# A helical minibinder at the surface of SulA

A phenylalanine projecting from a helix was the landmark of this site on SulA, the SOS cell division inhibitor of Gammaproteobacteria. A methionine and a proline lay one turn away, and strands of the target ran alongside. The binder was a 69-residue miniprotein that met this surface with two helices.

Target sequence: MTNIARVIPQHTPNQKTASGVTELVLTSDSPEQLALLLPMIAFLSNSASDRWITWIAPHNISRDLLESYGVNTRFIRVIHAQDPQALLWITWEALSAGNSHTVISSPGKLSDKELSQLETAAAKGQCQGLLLRVR

Starting binder sequence: NHMTKAELQRAFDGYVRGLRQAMARLRKRRDELEDDDAKAAVKERETINGELDLIEAIIAVILNYVANQ

The predicted pose of the binder on its target:
């Protein structure tokens, strides 16, 4: 008998969690715009969830900045990506994996088909996708 | 560091109320610029529209998260 028993599933099929994909469009990456975004992330990081916030390829975001807004950085997992062409695939995989309640990514302008694919991944992983874009 | 669920709910309620008040101020400012065709006024209305869209998306994210907890 292999040692693969699971004590608690990551989620059950009948239990609803936040899911879907939301675009968050910033007019700039200035501190004024981040002051709108970071308190939301602080709230999500201090929730009672046992799953991650996964942040893919964050830009101009330091641990000190996050903590200054009250973000609980112990619940944030960062994935670094050097190849912009891989961002969509990494986002899709993170959304679908089921180990994050929220995934934050900046994959650029997406087609309707690509957005639909991410919506499907978010539903599969019962995960909320936050797509950051600077206008 | 860790907040109770009640403390998080109170902070959430205050935060969303503040965001809705900010939206009201932005809408009022946009209304003041409604018929102004100067280039700066057109650009300010576009900026306000973007900020309103962002704040609405933030509220939607938070409400969707809370509703599914």
């Amino acid at each position: 008998m292999t040692n693969i028993a699971r004590v608690i599933p990551q989620h059950t099929p009948n239990q609803k969690t936040a899911s879907g994909v939301t675009e968050l469009v910033l007019t700039s990456d200035s501190p004024e715009q981040l002051a709108l975004l970071l308190p939301m992330i602080a709230f999500l990081s201090n929730s009672a969830s046992d799953r991650w916030i996964t942040w893919i390829a964050p830009h101009n975001i330091s641990r000190d900045l996050l903590e200054s807004y009250g973000v609980n950085t112990r619940f944030i997992r960062v994935i670094h990506a050097q190849d912009p062409q891989a961002l969509l695939w990494i986002t899709w995989e993170a959304l679908s994996a089921g180990n994050s309640h929220t995934v934050i990514s900046s994959p650029g302008k997406l087609s309707d088909k690509e957005l639909s694919q991410l919506e499907t991944a978010a539903a599969k992983g019962q995960c909320q996708g936050l797509l950051l874009r600077v206008r | 560091n860790h907040m109770t669920k009640a403390e998080l709910q109170r902070a959430f309620d205050g935060y969303v109320r503040g965001l809705r008040q900010a939206m009201a101020r932005l809408r009022k400012r946009r209304d003041e610029l409604e018929d102004d065709d100067a280039k700066a006024a057109v650009k300010e209305r576009e900026t306000i529209n973007g900020e309103l869209d962002l704040i609405e998306a933030i509220i939607a994210v938070i409400l969707n998260y809370v509703a599914n907890q």

In the starting complex, the binder's first helix presented Leu8 and Phe12 to SulA Phe43, and Tyr15 to SulA Pro39 and Met40. The second helix supplied a longer row of contacts, running from Leu54 to Asn68. All structures and effects on binding described here were computed, and none was measured. Each trial was compared with the parent sequence, meaning the best design up to that point.

## 1. V66M

The replacement V66M, near the end of the binder's second helix, was predicted to be advantageous. Valine and methionine both rested against SulA Phe43. Elsewhere, binder Glu51 gained contact with target Leu36, while binder Ile62 lost target Met40. The longer, more flexible side chain may have fitted the ring more comfortably, although the contacts did not establish a cause. Met66 was carried forward.

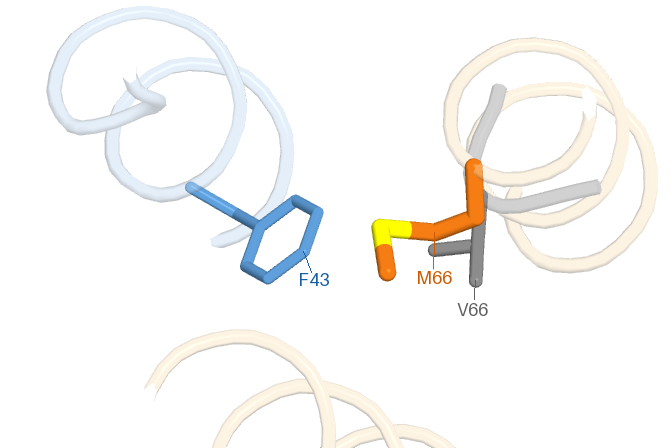
V66M beside SulA Phe43, with the old side chain in gray, the new one in orange and the target in blue. Each close-up shows one of several predicted models, with close polar atoms joined by dashes; the text follows the consensus of the predictions, so the two can differ.

## 2. Y65S and M66Y

With Y65S and M66Y together, predicted binding was weaker. Binder Tyr65 had lain against SulA Leu44, Ser47 and His101 and formed a hydrogen bond to that serine. The small Ser65 offered only a hydrogen bond to target Gln128. Tyrosine at position 66 still met target Phe43, but the binder shifted, and its Leu8 and Tyr15 left that ring. Losing the broad aromatic surface at position 65 was a plausible cause, though neither replacement was tested alone. Both were discarded.

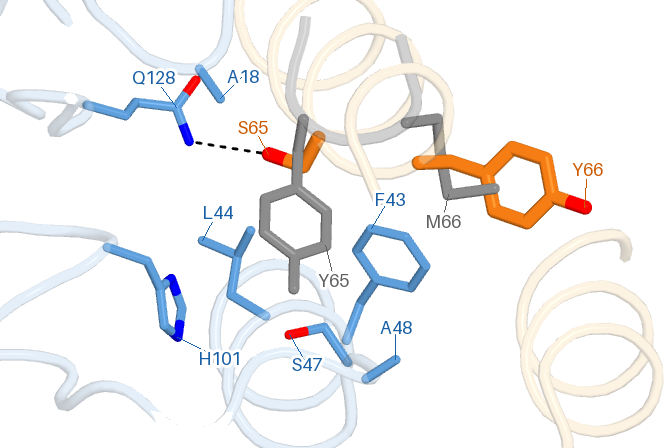
Y65S and M66Y, with target residues including Phe43, Leu44, Ser47, His101 and Gln128.

## 3. F12Y and E51D

The pair F12Y and E51D was predicted to be tolerated, with no clear gain. On the first helix, tyrosine preserved the aromatic contact with SulA Phe43. On the second, the shorter aspartate gave up glutamate's contact with target Leu36 and formed a hydrogen bond to target Gln33. Binder Ile62 also reached target Met40 and Leu44. These conservative replacements seemed to exchange interactions of similar worth, and the parent sequence was retained.

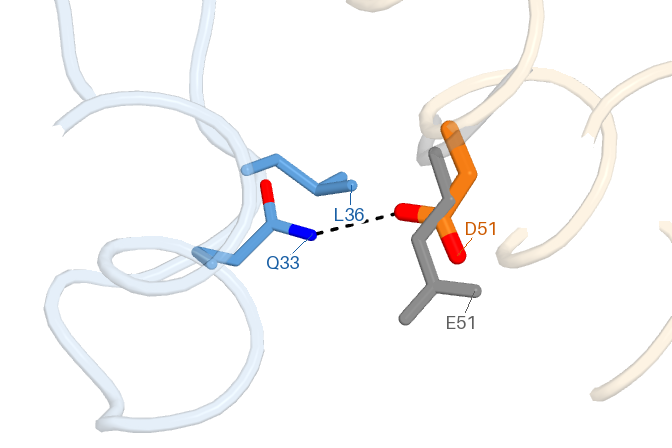
E51D beside target Gln33 and Leu36.

## 4. A57M

A57M left predicted binding about the same. The alanine, in the binder's second helix, had only grazed the SulA strand at Thr22, Glu23 and Leu24. Methionine extended far enough to lie against target Leu24, along with Ala5 and Val7 near the target's amino terminus. The added nonpolar contact may have been offset by the cost of ordering a flexible side chain. Alanine stayed.

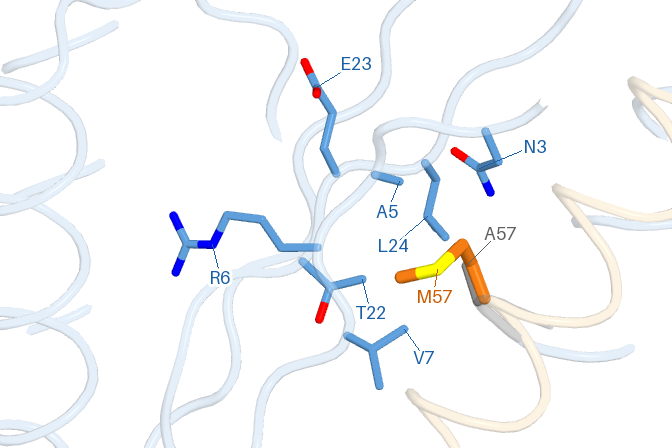
A57M among target residues including Ala5, Val7, Thr22, Glu23 and Leu24.

## 5. F12L and I58T

A variant carrying F12L and I58T was inferior by the score. Binder Leu12 kept the contact with SulA Phe43 and added Met40. At position 58, isoleucine had spanned target Leu36 and Met40, whereas threonine held only Leu36. The binder moved, and its Tyr15 transferred a hydrogen bond from the backbone of target Met40 to that of Leu36, losing its packing against Met40 and Phe43. A smaller, polar residue probably suited this hydrophobic patch poorly, but the two effects could not be separated. Neither replacement was kept.

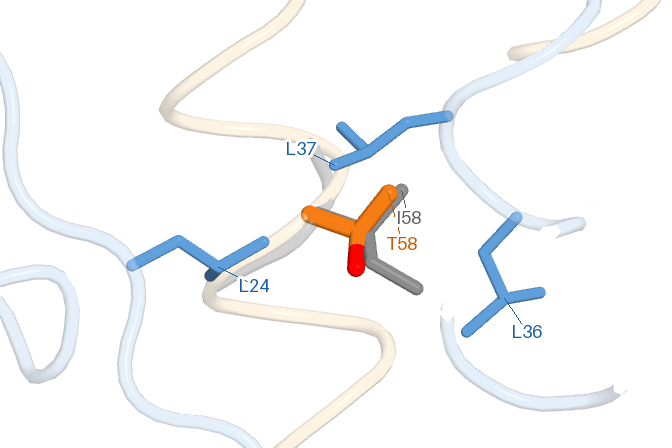
I58T near target Leu24, Leu36 and Leu37, with the old binder laid onto the new pose.

## 6. I62W

I62W was predicted to be severely damaging. Isoleucine at this second-helix position had touched SulA Phe43, and tryptophan reached both Phe43 and Met40. However, the binder was displaced: its Tyr15 lost target Phe43, and its Glu51 and Ile55 lost target Leu36, although some new contacts formed nearby. The indole was probably too bulky for the space between the helices, gaining local contact at the expense of the overall fit. Ile62 remained.

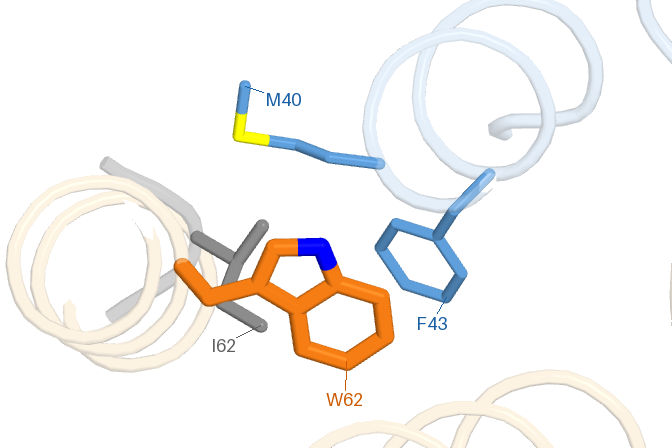
I62W against target Met40 and Phe43.

## 7. F12A and R20M

Predicted binding was stronger with F12A and R20M, both in the first helix. Alanine at position 12 still touched SulA Phe43 despite the loss of the ring, and neither arginine nor methionine at position 20 made a lasting contact with the target. A methyl group may have eased crowding around Phe43, and alanine generally favors helices. Met20 could also have acted through the binder's own fold. The contacts did not reveal which mattered, and both entered the parent sequence.

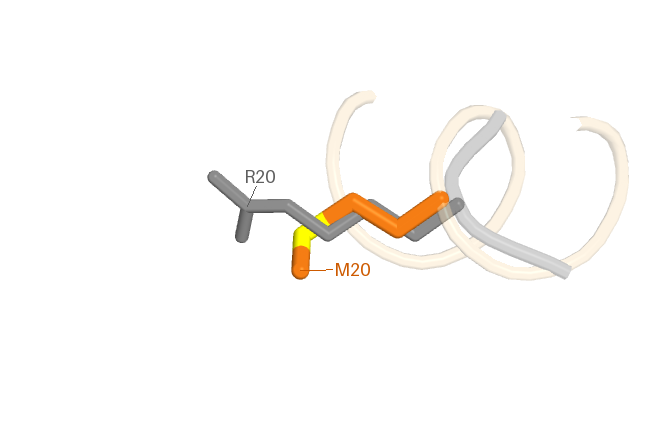
R20M, with no target residue close enough to be drawn.

## 8. N64L

N64L was expected neither to help nor to hurt. In the parent sequence, this second-helix asparagine made only a glancing contact with SulA Gln128. Leucine settled against target Ala18, Ser19 and Gln128, and the backbone of binder Val61 gained a hydrogen bond to that glutamine. This rather polar edge of the site perhaps offered little reward for a hydrophobic side chain. The replacement was not adopted.

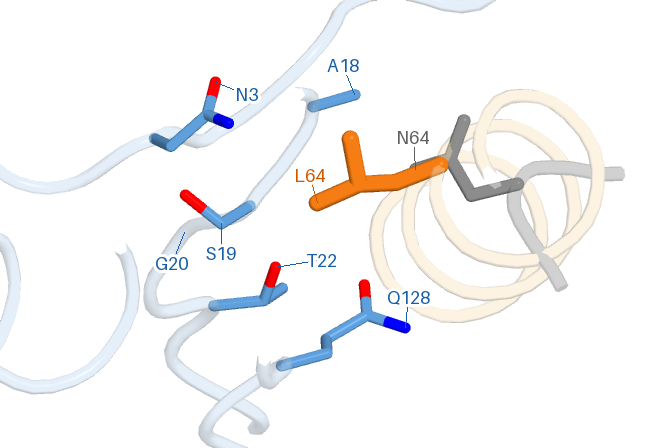
N64L with target residues including Ala18, Ser19 and Gln128.

## 9. I58L

The replacement I58L was expected to hurt. Leucine retained the contacts with SulA Leu36 and Met40 and added Leu24. Around target Phe43, binder Ala11 and Tyr65 gained contact while Tyr15 lost it. Because the two isomers have the same size and similar hydrophobicity, the result suggested a preference for shape, with the beta-branched isoleucine fitting the middle of the interface better. The parent sequence kept Ile58.

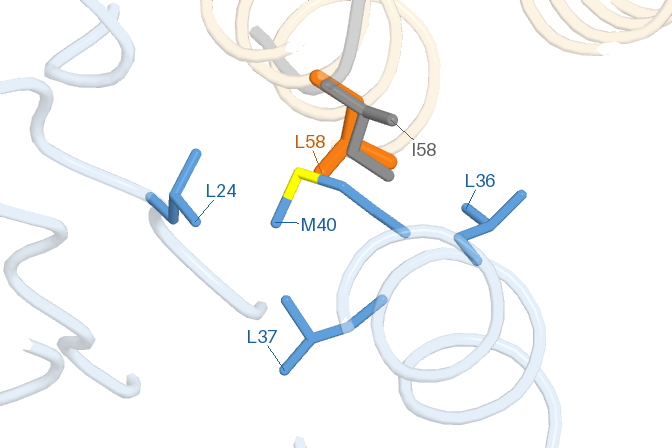
I58L among target Leu24, Leu36, Leu37 and Met40.

## 10. H2L

By the score, H2L was level with the parent sequence. Histidine in the binder's amino-terminal loop had brushed SulA Ala48, Ser49 and Asp50, whereas leucine lay against target Phe75. Leucine and phenylalanine are compatible partners, but a contact made from a presumably mobile terminus may have contributed little. His2 was retained.

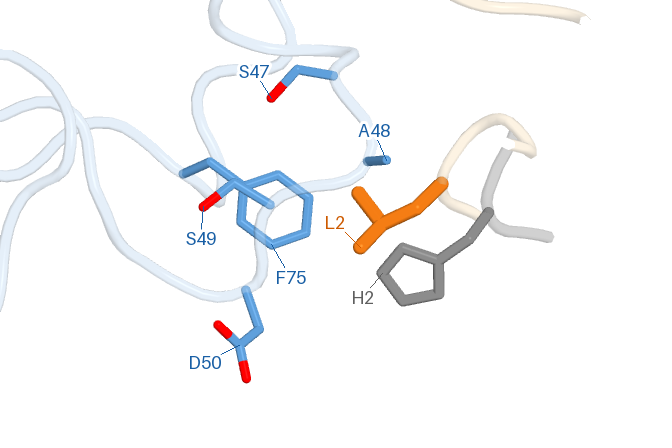
H2L near target Ser47, Ala48, Ser49, Asp50 and Phe75, with the old binder laid onto the new pose.

## 11. E51L and M66F

Combining E51L with M66F, at opposite ends of the second helix's binding face, weakened predicted binding. Position 51 exchanged its contact with SulA Leu36 for the polar Glu32 and Gln33, with which a leucine side chain could form no hydrogen bonds. Phe66 sat against target Phe43, which Met66 had only skimmed in this parent sequence. Closer aromatic contact therefore did not ensure a better design, although the loss could not be assigned to either replacement. Both were dropped.

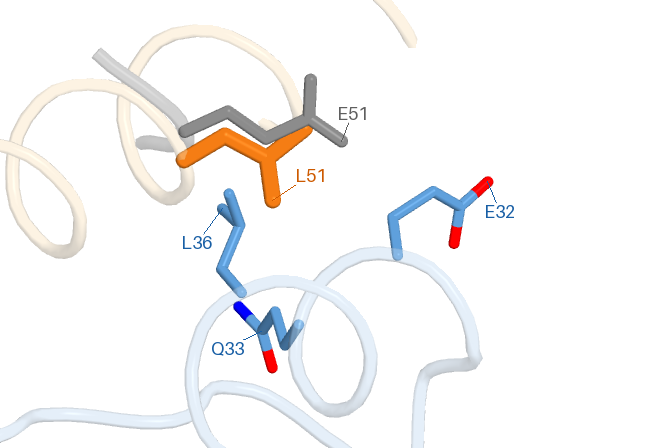
E51L beside target Glu32, Gln33 and Leu36.

## 12. Y15L and L54H

Y15L with L54H was far inferior by the score. Binder Leu15 still met SulA Pro39 and Phe43, but lost both the packing against Met40 and the hydrogen bond to its backbone. Binder His54 kept target Leu24 and Leu36, lost Leu26 and formed a hydrogen bond to the backbone of Val25. Binder Glu51 and Ile58 also parted from target Leu36. Removing the tyrosine's hydrogen bond and placing a polar ring among leucines were both plausible costs. The parent sequence stood.

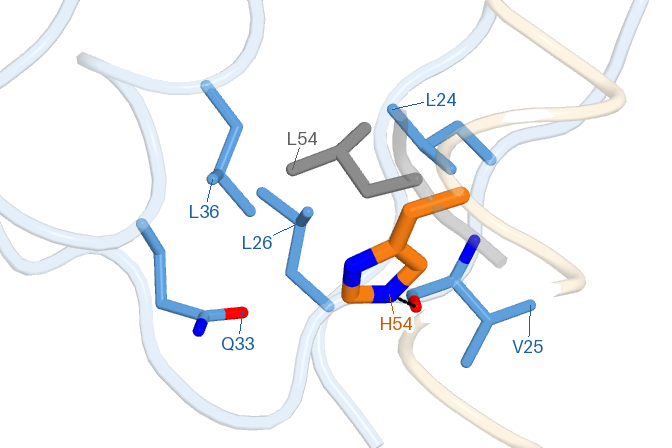
L54H with target Leu24, Val25, Leu26, Gln33 and Leu36.

## 13. H2N

H2N made no appreciable difference to predicted binding. Asparagine gave up histidine's faint association with SulA Ala48, Ser49 and Asp50 and found no stable partner. Together with the earlier leucine variant, this suggested that the binder's loop position contributed little, whether polar or nonpolar. The replacement was set aside.

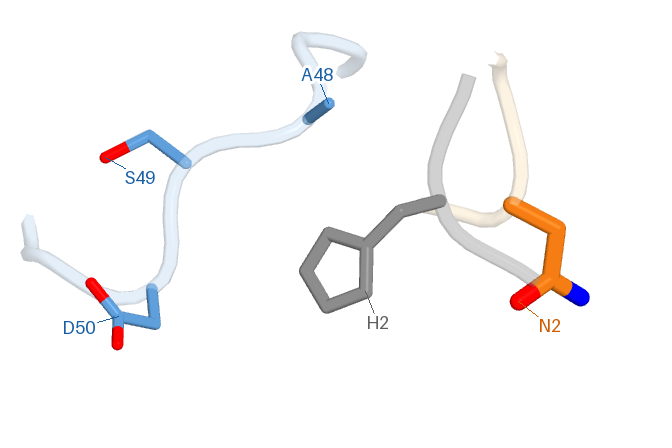
H2N near target Ala48, Ser49 and Asp50.

## 14. L19Y

L19Y, in the first helix, was superior by the score. Leucine had made no persistent contact with SulA. Tyrosine reached target Pro39 and Met40 and formed hydrogen bonds to the backbone at Leu36 and Met40, while binder Tyr15 relinquished its interactions with Met40. Binder Glu51 gained a hydrogen bond to target Gln33, and binder Ile58 moved its contact from target Leu36 to Leu37.

A long ring tipped with a hydroxyl appeared well suited to this gap, since it could cover nonpolar surface while engaging the main chain. Tyr19 joined the parent sequence.

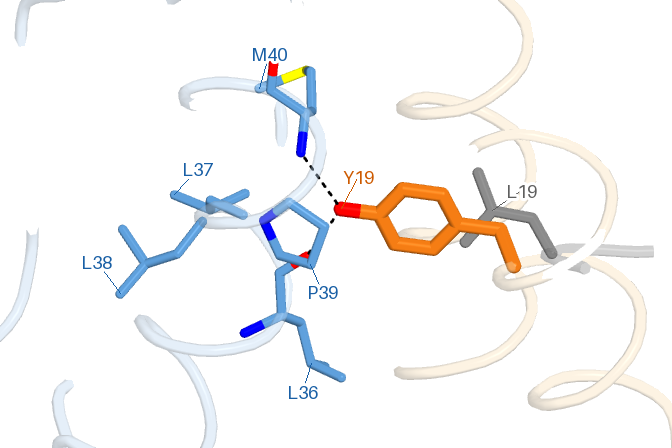
L19Y alongside target Leu36, Leu37, Leu38, Pro39 and Met40.

## 15. N68T

N68T was predicted to be tolerated, without benefit. Asparagine at the end of the binder's second helix had rested on Ala18 in a SulA loop, whereas threonine made only marginal contact with target Thr17. The original contact was apparently too peripheral for its loss to matter. Asn68 was left in place.

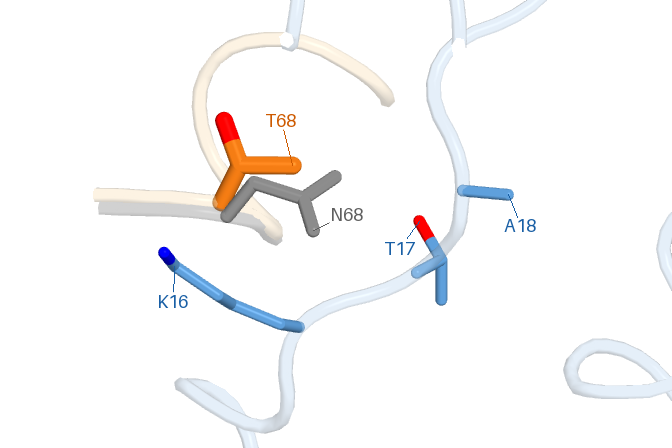
N68T beside target Lys16, Thr17 and Ala18.

## 16. N68S

With N68S, predicted binding was essentially unchanged. The shorter serine scarcely reached SulA Ala18, against which asparagine had packed. Two small hydroxyl-bearing residues had now loosened this contact without evident cost, supporting a minor role for the tip of the helix. Serine was not carried forward.

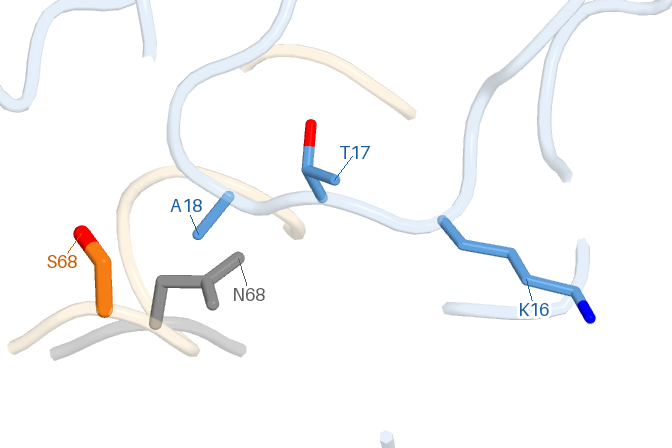
N68S beside target Lys16, Thr17 and Ala18.

## 17. E51L and Y65F

E51L and Y65F together were expected to be neutral. Binder Phe65 preserved the tyrosine's contacts with SulA Phe43, Leu44, Ser47 and His101, suggesting that the ring mattered more than the hydroxyl. Binder Leu51 still touched target Gln33 but lost the hydrogen bond to it, and both Leu51 and Leu54 lost target Leu36.

The tolerance of E51L here cast some suspicion on M66F in trial 11, although both the accompanying replacement and the parent sequence differed. Neither change was retained.

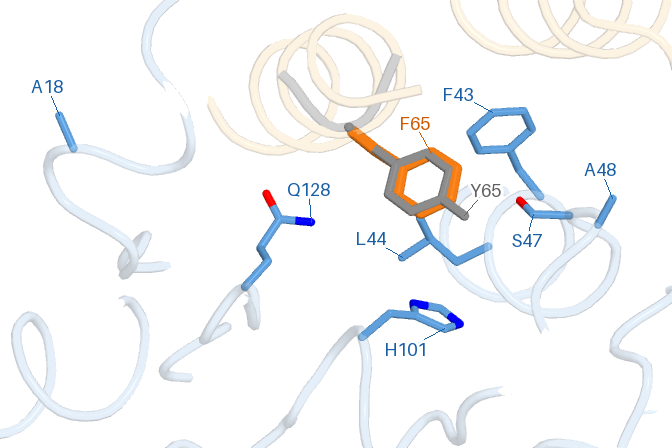
Y65F among target residues including Phe43, Leu44, Ser47 and His101.

## 18. I62L

I62L was about equal to the parent sequence by the score. Leucine lay against SulA Met40 and Phe43, just as isoleucine had. This second-helix position thus accepted a change of branching that position 58 had not, and the earlier tryptophan result suggested that its main constraint was volume. Isoleucine was kept.

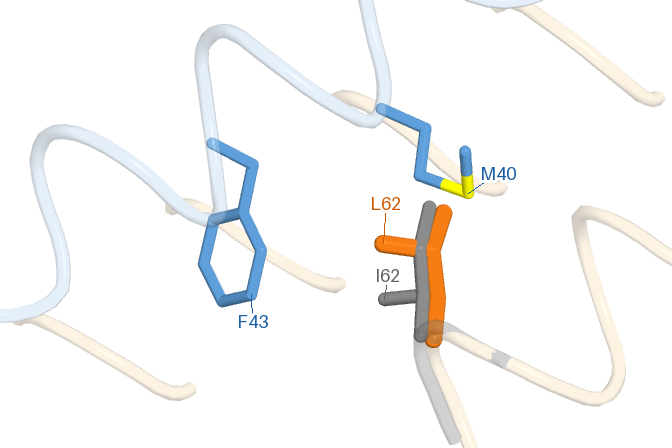
I62L against target Met40 and Phe43.

## The resulting design

The best design was the one from trial 14, carrying F12A, L19Y, R20M and V66M. It was far superior to the starting binder by the score, and its interface was predicted with confidence.

Final binder sequence: NHMTKAELQRAADGYVRGYMQAMARLRKRRDELEDDDAKAAVKERETINGELDLIEAIIAVILNYMANQ

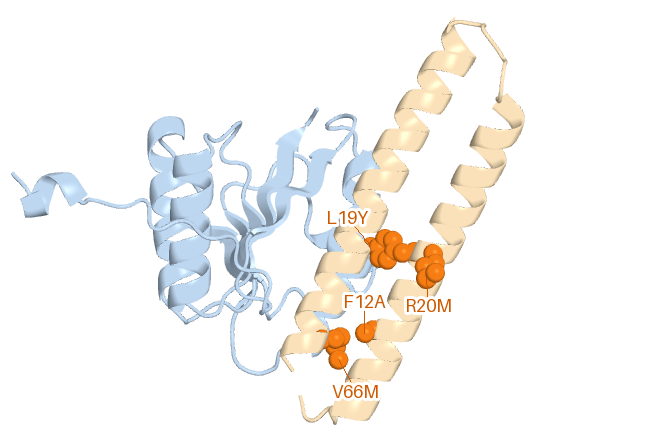
The whole final complex, with SulA in pale blue, the binder in pale orange and the side chains that differ from the start as orange spheres.

## What SulA wanted from a binder

The predictions favored a closely fitted nonpolar face along the target helix from Leu36 to Phe43. On the binder's second helix, this meant leucine at 54 among the target's leucines, isoleucine at 58 against Met40, and a medium-sized aliphatic residue at 62. Binder Val61 bridged the target's helix and strands but was never varied. An aromatic ring, either tyrosine or phenylalanine, suited position 65, and methionine was preferred to valine at 66.

On the first helix, the favored arrangement placed Tyr19 within hydrogen-bonding reach of the target backbone and Tyr15 against target Pro39 and Phe43. Binder Leu8, Ala11 and Ala12 also bordered that phenylalanine, though Ala12 was only ever assessed together with Met20.

The predictions argued against great bulk at binder position 62 and leucine at 58. With less certainty, because the replacements came in pairs, they also disfavored polar residues at 54 and 58, loss of the rings at 15 and 65, and aromatic residues at 66. Extra nonpolar contact at positions 2, 57 and 64 brought no predicted gain, so fit at the center of the site appeared to matter more than added contact around its rim.